Side-chain replacements in an antibody against a pyridoxamine 5'-phosphate oxidase family protein

The target, a pyridoxamine 5'-phosphate oxidase family protein from Betaproteobacteria: MTTLLPDFADLADLAQQAVLCWLATVDNQGQPNVSPKEIFAFLNPQQLVIANIASPQSVRNLQAQPAVCVSLIDIFTQKGLKLYGQARYVPAQAAMSEPQYHEWLAPLTAMTGGAFPIHGIIVVTLTQSSPIVAPSYRLFPAQSQAEKVASAHRRYGVKPLD

The starting antibody Fv, with its heavy and light variable domains: VH: EVQLVESGGGLVQPGGSLRLSCAASEFTISRSRMSWVRQAPGKGLEWVSVIYRLGKADYADSVKGRFTISRDSSKNTLYLQMNSLRAEDTAVYYCARREFDGPREYWGQGTLVTVSS VL: DIQMTQPPSPLFASVGDRVTITCRASQSIYSFLAWYQQKPGKAPKLLIYKASTLQSGVPSRFSGSGSETEFTLTISSLQPDDFATYYCQQLFSTSRTFGQGTKVEIK

The predicted pose of the binder on its target:
Amino acid sequence: MTTLLPDFADLADLAQQAVLCWLATVDNQGQPNVSPKEIFAFLNPQQLVIANIASPQSVRNLQAQPAVCVSLIDIFTQKGLKLYGQARYVPAQAAMSEPQYHEWLAPLTAMTGGAFPIHGIIVVTLTQSSPIVAPSYRLFPAQSQAEKVASAHRRYGVKPLD
Amino acid sequence: EVQLVESGGGLVQPGGSLRLSCAASEFTISRSRMSWVRQAPGKGLEWVSVIYRLGKADYADSVKGRFTISRDSSKNTLYLQMNSLRAEDTAVYYCARREFDGPREYWGQGTLVTVSS
Amino acid sequence: DIQMTQPPSPLFASVGDRVTITCRASQSIYSFLAWYQQKPGKAPKLLIYKASTLQSGVPSRFSGSGSETEFTLTISSLQPDDFATYYCQQLFSTSRTFGQGTKVEIK
């Protein structure tokens, strides 16, 4: 089911909880590719920027087909979003011809602390979203989200640092 | 029922510091998105700060560099540390929480901060 | 920052009136706007989210419309409980700016 885009704060929260987004692209023959991306930021609810550090397949695919899906999920709640839109790749050498390049780059550089070269930026214009919700919320509605998360923590042998 | 209770307001001189607290019940403040919103006497609402579920924060330009939002999971309490206070910071300060995945918002009763010489 | 402008207060009305409150954004915020109601001595209450979606428990006489830079809160038939101050807030950017408020007072 496709819904309206979430507001900025919801996207900012989900970005932190998911840690990674998963960028789906397609080549000119219809072959899909899905790449995990750690260095990304929402500028507003309509724009997502993703650093290209080492993703040649995603870059090649975007030159042929701009349609993308970006998936984010909080693995402990098993809730997230699929974000649909169109993307283009802007290489770093195009910075002088792109007036917004520094605005796109700033949050990405902050995330790396300058530790990794950013070869360019994948700029995603988002149009719609679709929720990701584990079936357990429907099948076992009496179990709270907090209990589901606690069970996941025990299953995977982790606990919150806080 | 979710409840938020602010405290720590009071009279302070310009240039001074104050720490506001917001105690939460019926939910765990760690990993919750929380906000501070203020309202000068007889004036409108002004967003001040947000702390996201994993601890990143954003601030209004008018308070950036002077205010710090934080929380303490052991006390289930949200804080607003206010430094270098100015007369224009005089307001009732509300803490607020919006449920993830839902439209509900919860607000505290507010605590008054007066900055006056 | 994105500036949010509301008409001057107060707006005088009688029970049963159709009341319209406008809000203008200094730039497009698409539909990322909320409406709040506040009564004296009370915390604000969320009425409408993303321009037109009613908060659970809000009476159906409240509605929101608009997009881009122009937004409207409408009360189809004003009730005694509706005399309050109404704020818009943009949800598009980090700053989350409120309008200055529009007070609805009894005529």

The site centers on the target's N-terminal loop and the following helix, which carry acidic Asp7, Asp10 and Asp13, then polar Gln16 and Gln17. The heavy chain lies mainly along the helix, while the light chain meets the loop and a neighboring patch from Asn44 to Gln46. Antibody residues are always marked heavy or light, and unmarked residues belong to the target. Numbering runs sequentially along each chain.

All structures here are predicted, and the binding verdicts are computed from them rather than measured. Each variant is made from, and compared with, the best design so far, called the template.

Q: What does heavy L54D do to the starting design?

A: It makes a far poorer predicted binder. Heavy Leu54, in CDR-H2, rests against Gln16 and Gln17, but with aspartate there the complex cannot be modelled reliably. No new contacts can be read, though a short, negative side chain plausibly suits this acidic site badly. The starting design remains the template.

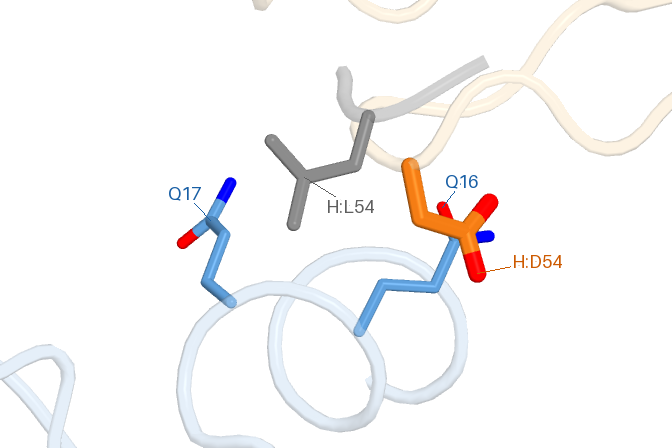
Heavy L54D near Gln16 and Gln17, laid onto the earlier pose, with the old side chain gray, the new one orange and target residues blue. In every panel, a dashed line is a polar contact in that particular model; the description keeps to bonds found in a majority of the models.

Q: How does heavy L54K + heavy K56L + light F92Y compare?

A: Predicted binding is stronger, and this variant becomes the template. Heavy Lys54 keeps the packing against Gln16 and Gln17, and heavy Leu56 still touches Gln16. In CDR-L3, light Tyr92 lies on Asn44 and Pro45 as phenylalanine did, while adding a hydrogen bond to Asn44. Nearby, heavy Arg53 gains a salt bridge to Asp13, and heavy Tyr52 trades Ala9 for Gln16. A hydroxyl suits an asparagine neighbor, but the credit cannot be divided among the replacements.

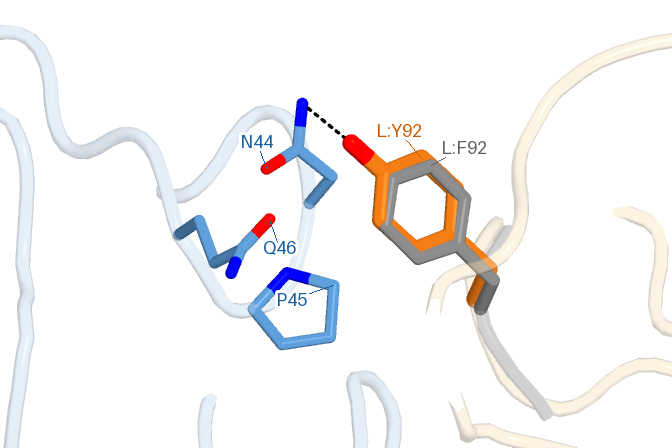
Light F92Y with target Asn44, Pro45 and Gln46.

Q: What follows from heavy D101T + light F32Y + light L91F?

A: The variant is predicted to bind more weakly and is set aside. Heavy position 101, in CDR-H3, loses its salt bridge to Lys79. Light Phe91 still touches Asp7 but lacks the backbone hydrogen bond that leucine made with Phe8. Light Tyr32, in CDR-L1, stays on Asp7 and Pro45 and adds a hydrogen bond to the Leu5 backbone. The losses may outweigh that gain, although no single replacement can be blamed.

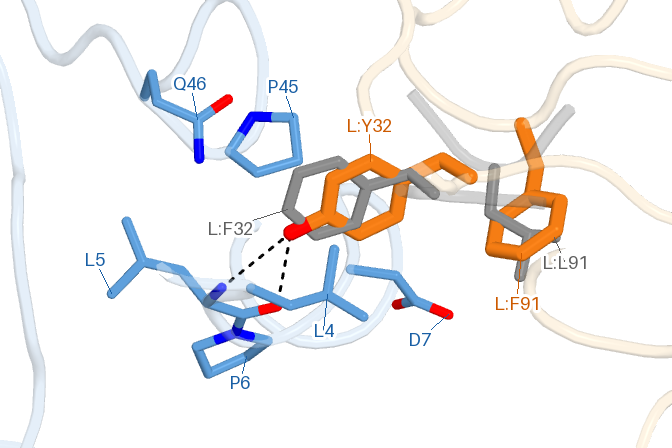
Light F32Y and light L91F with target Leu4 to Asp7, Pro45 and Gln46.

Q: What is the effect of heavy R33F?

A: Predicted binding is weaker, so the template stands. Heavy Arg33, in CDR-H1, forms salt bridges with Asp10 and Asp13 and a hydrogen bond to the Ala9 backbone. Phenylalanine preserves the packing on Ala9 and Asp13 but can make none of those polar interactions. Bulk alone seems an inadequate substitute.

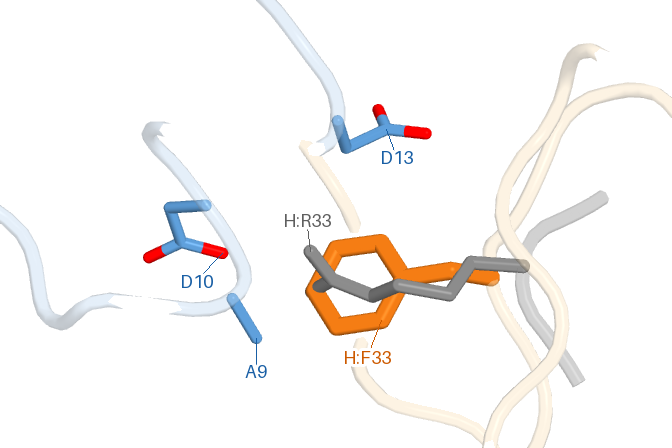
Heavy R33F with target Ala9, Asp10 and Asp13.

Q: How does heavy P103K fare?

A: It is a better predicted binder and is carried forward. Neither proline nor lysine at this CDR-H3 position makes a lasting contact with the target, but heavy Phe100 now settles against Pro6 and Leu81. Removing proline's backbone constraint may let the loop adjust, and extra positive charge may suit the acidic site. Both explanations are inferences.

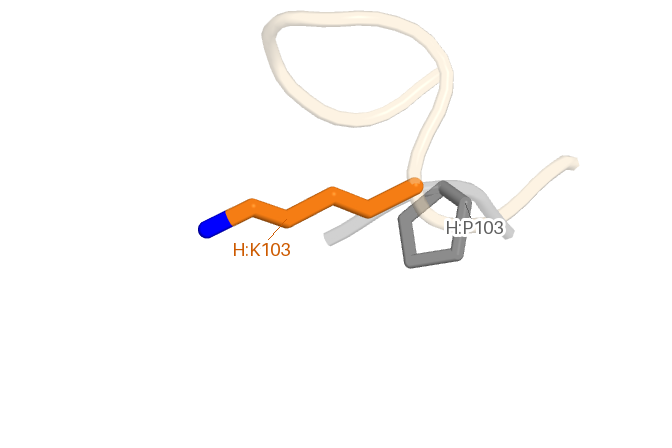
Heavy P103K, with no target residue close enough to be drawn.

Q: What happens with heavy R33G?

A: This variant is predicted to bind far more weakly and is dropped. Glycine gives up arginine's interactions with Ala9, Asp10 and Asp13, leaving no stable contact. Phenylalanine at least retained some packing, which may explain its smaller penalty.

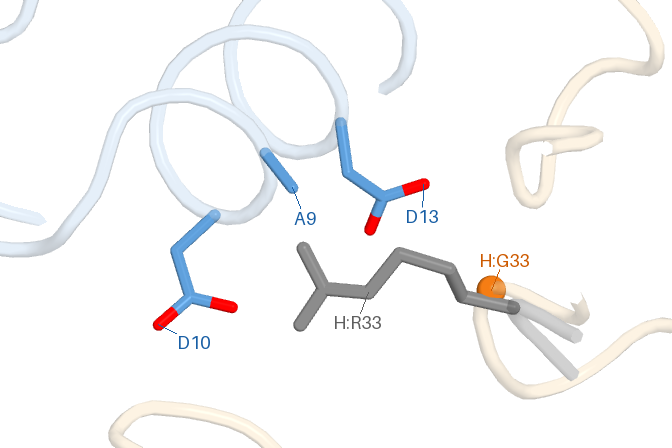
Heavy R33G with target Ala9, Asp10 and Asp13.

Q: Where does heavy R53F leave the design?

A: It is a poorer predicted binder, and arginine stays. The backbone hydrogen bond from this CDR-H2 position to Asp13 survives, as it needs no particular side chain. The salt bridge to Asp13 disappears, however, and the ring lies against Gln16 and Gln17. New hydrogen bonds from heavy Lys54 to Gln16 and light Tyr49 to Asp10 apparently cannot repay the lost charge pairing.

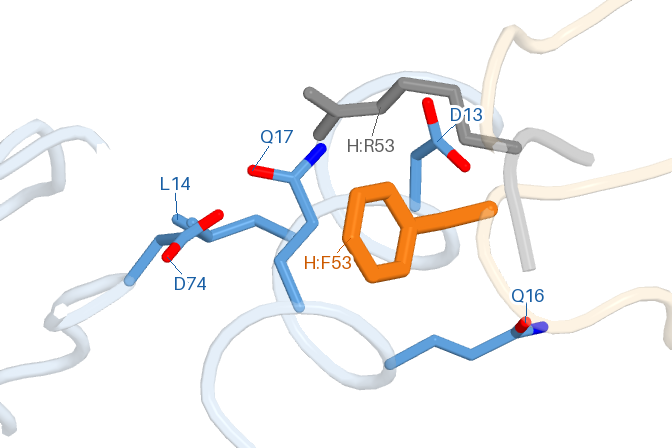
Heavy R53F with target Asp13, Leu14, Gln16, Gln17 and Asp74.

Q: What comes of heavy R31Y + heavy R33K + light R96T?

A: Predicted binding is much weaker, and the template is unchanged. Heavy Tyr31 reaches Ala146 and Val149, where arginine only grazed Pro160. Heavy Lys33 keeps the salt bridge to Asp10 but loses Asp13 and the hydrogen bond to Ala9. Light Thr96 gives up arginine's faint contact with Asp7 and Ala9. Lysine's single amino group probably spans the site less well than arginine's broad guanidinium, but the variant also removes positive charge elsewhere, so the cause is not isolated.

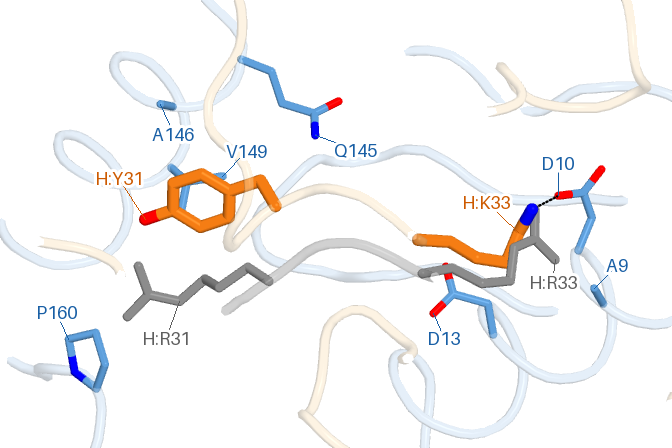
Heavy R33K and heavy R31Y with target Ala9, Asp10, Asp13, Gln145, Ala146, Val149 and Pro160.

Q: What does light K50F change?

A: The variant is predicted to bind more weakly and is not kept. Light Lys50, in CDR-L2, hydrogen bonds to the Leu5 backbone, whereas phenylalanine merely leans on Leu4. A hydrogen-bond donor, or its positive charge, seems worth more here than added hydrophobic contact.

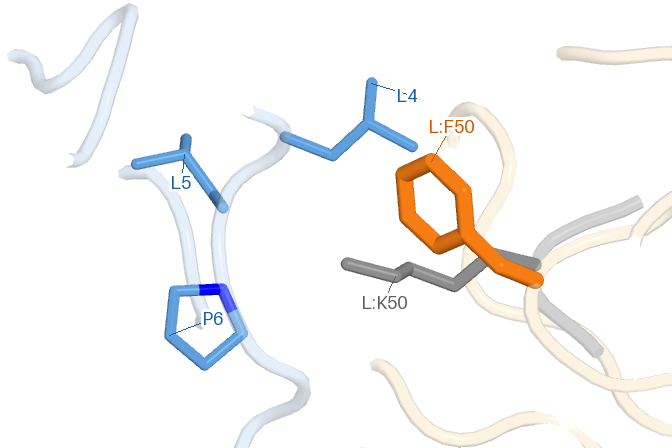
Light K50F with target Leu4, Leu5 and Pro6.

Q: How does heavy D101E compare with the template?

A: Predicted binding is essentially unchanged, so aspartate is retained. In this template, heavy Asp101 makes a backbone hydrogen bond to Asp10 while holding its own negative charge close to that residue's. Glutamate preserves both the bond and the likely repulsion. Heavy Phe100 loses contact with Leu81, at no evident cost.

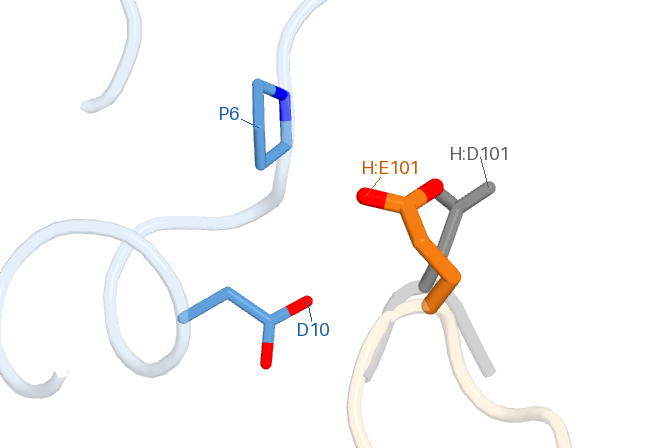
Heavy D101E with target Pro6 and Asp10.

Q: What is the result of heavy K54Y?

A: It is a much poorer predicted binder, and lysine stays. Lysine packs on Gln16, while tyrosine covers Gln16 and Gln17 and adds a backbone hydrogen bond to Gln16. Elsewhere, though, heavy Arg98 loses its salt bridge to Asp7, heavy Tyr52 leaves Gln16, and heavy Phe100 leaves Leu81. The large ring may shift the whole pose, so that local gains cost more distant contacts.

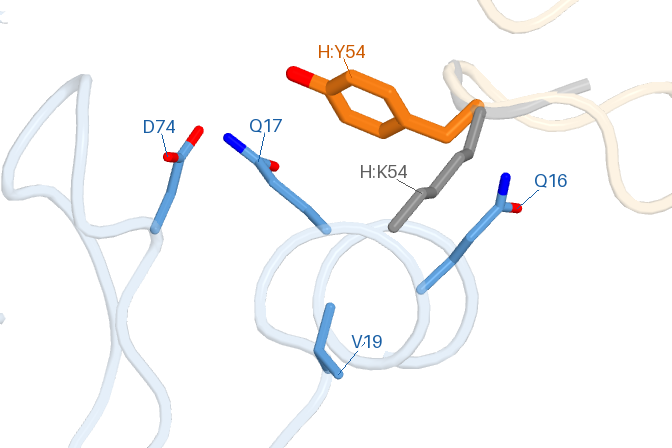
Heavy K54Y with target Gln16, Gln17, Val19 and Asp74.

Q: What does heavy R33D do?

A: Predicted binding is far weaker, and the variant is discarded. No dependable pose emerges to compare with arginine's hold on Ala9, Asp10 and Asp13. Reversing the charge would put a carboxylate beside the target's aspartates, probably turning attraction into repulsion.

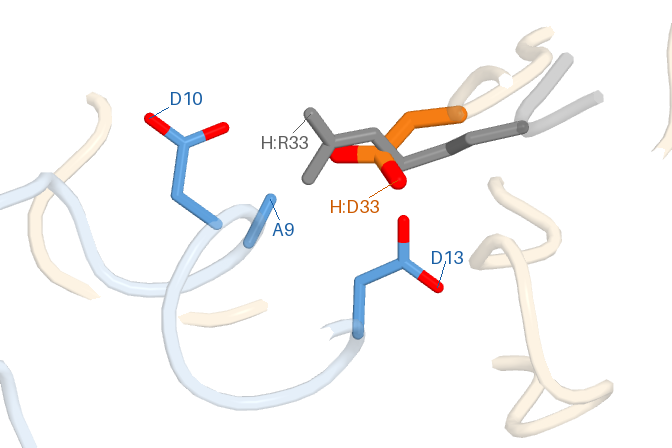
Heavy R33D laid onto the earlier pose, with target Ala9, Asp10 and Asp13.

Q: What is the effect of light Y30A?

A: The variant is predicted to bind more tightly and becomes the template. Light Tyr30, in CDR-L1, packs against Gln46 and hydrogen bonds to it, whereas alanine only brushes it. Light Tyr92 now forms a hydrogen bond with Gln46. Removing the ring may relieve crowding and let this neighbor take over, so a residue that makes contacts can still be dispensable.

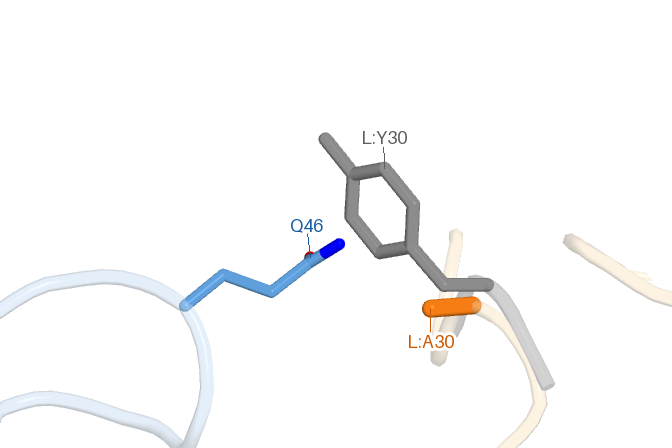
Light Y30A with target Gln46.

Q: How does heavy K54H fare?

A: Predicted binding is weaker, so the template holds. Here heavy Lys54 packs on Gln16 and Gln17 and makes a backbone hydrogen bond to Gln17, while histidine keeps only the Gln16 packing. Being shorter and mostly neutral, it probably offers neither lysine's reach nor its attraction to the acidic surface.

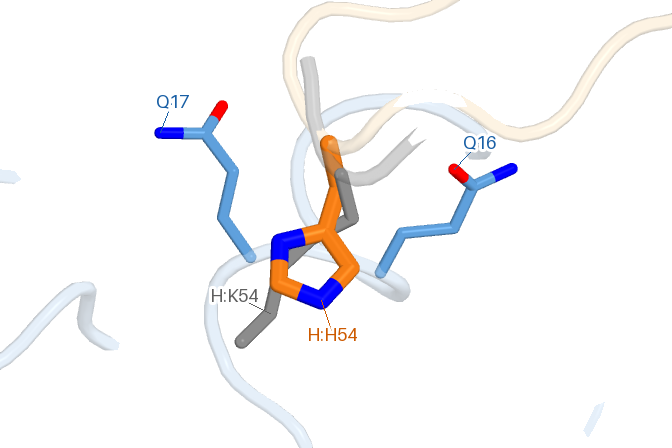
Heavy K54H with target Gln16 and Gln17.

Q: What does light F32Y do on its own?

A: It is predicted to bind about as well as the template, and phenylalanine is kept. Tyrosine gains a hydrogen bond to the Leu5 backbone and still covers Leu5, Asp7 and Pro45, but loses Pro6, while heavy Phe100 slips off Leu81. These changes may cancel. The result suggests that heavy D101T or light L91F drove the earlier combined loss, although the template has since changed.

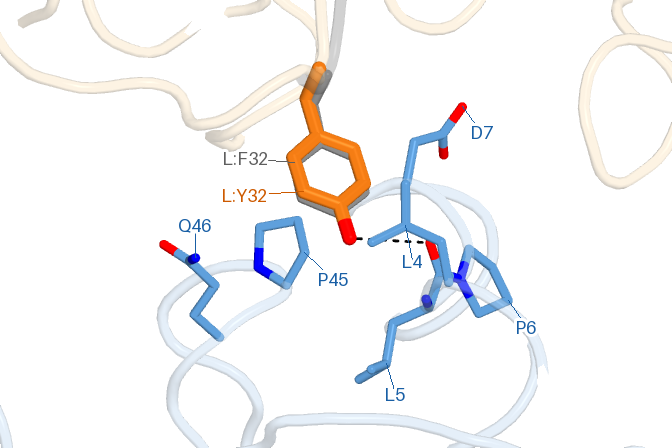
Light F32Y with target Leu4 to Asp7, Pro45 and Gln46.

The best design overall carries heavy L54K + heavy K56L + heavy P103K + light Y30A + light F92Y. It is a far better predicted binder than the starting antibody, and its interface is modelled with confidence.

Its sequences are: VH: EVQLVESGGGLVQPGGSLRLSCAASEFTISRSRMSWVRQAPGKGLEWVSVIYRKGLADYADSVKGRFTISRDSSKNTLYLQMNSLRAEDTAVYYCARREFDGKREYWGQGTLVTVSS VL: DIQMTQPPSPLFASVGDRVTITCRASQSIASFLAWYQQKPGKAPKLLIYKASTLQSGVPSRFSGSGSETEFTLTISSLQPDDFATYYCQQLYSTSRTFGQGTKVEIK

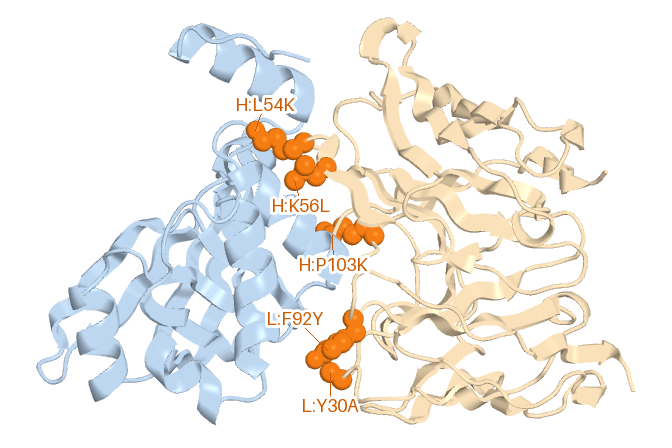
The whole final complex, with the target pale blue, the antibody pale orange and side chains that differ from the start as orange spheres.

The predictions favor positive side chains that pair directly with the target's aspartates. Heavy Arg33 bridges Asp10 and Asp13, and every variant replacing it is a poorer predicted binder. Heavy Arg53 pairs with Asp13 and Asp74, and heavy Arg98 with Asp7, though the latter arginine is never replaced. Beside Gln16 and Gln17, long, flexible lysine is preferred at heavy 54.

Along the N-terminal loop, the models favor a donor such as lysine at light 50 and accept phenylalanine or tyrosine at light 32. The best design also keeps light Leu91 with its backbone bond to Phe8, and heavy Phe100 against Pro6 and Leu81, helped apparently by lysine in place of proline at heavy 103. At Asn44 to Gln46, the favored arrangement is light Tyr92 beside a small residue at light 30.

The predictions argue against aspartate at heavy 33 or 54, glycine at heavy 33, tyrosine or histidine at heavy 54, and phenylalanine in place of the basic residues at heavy 33, heavy 53 or light 50.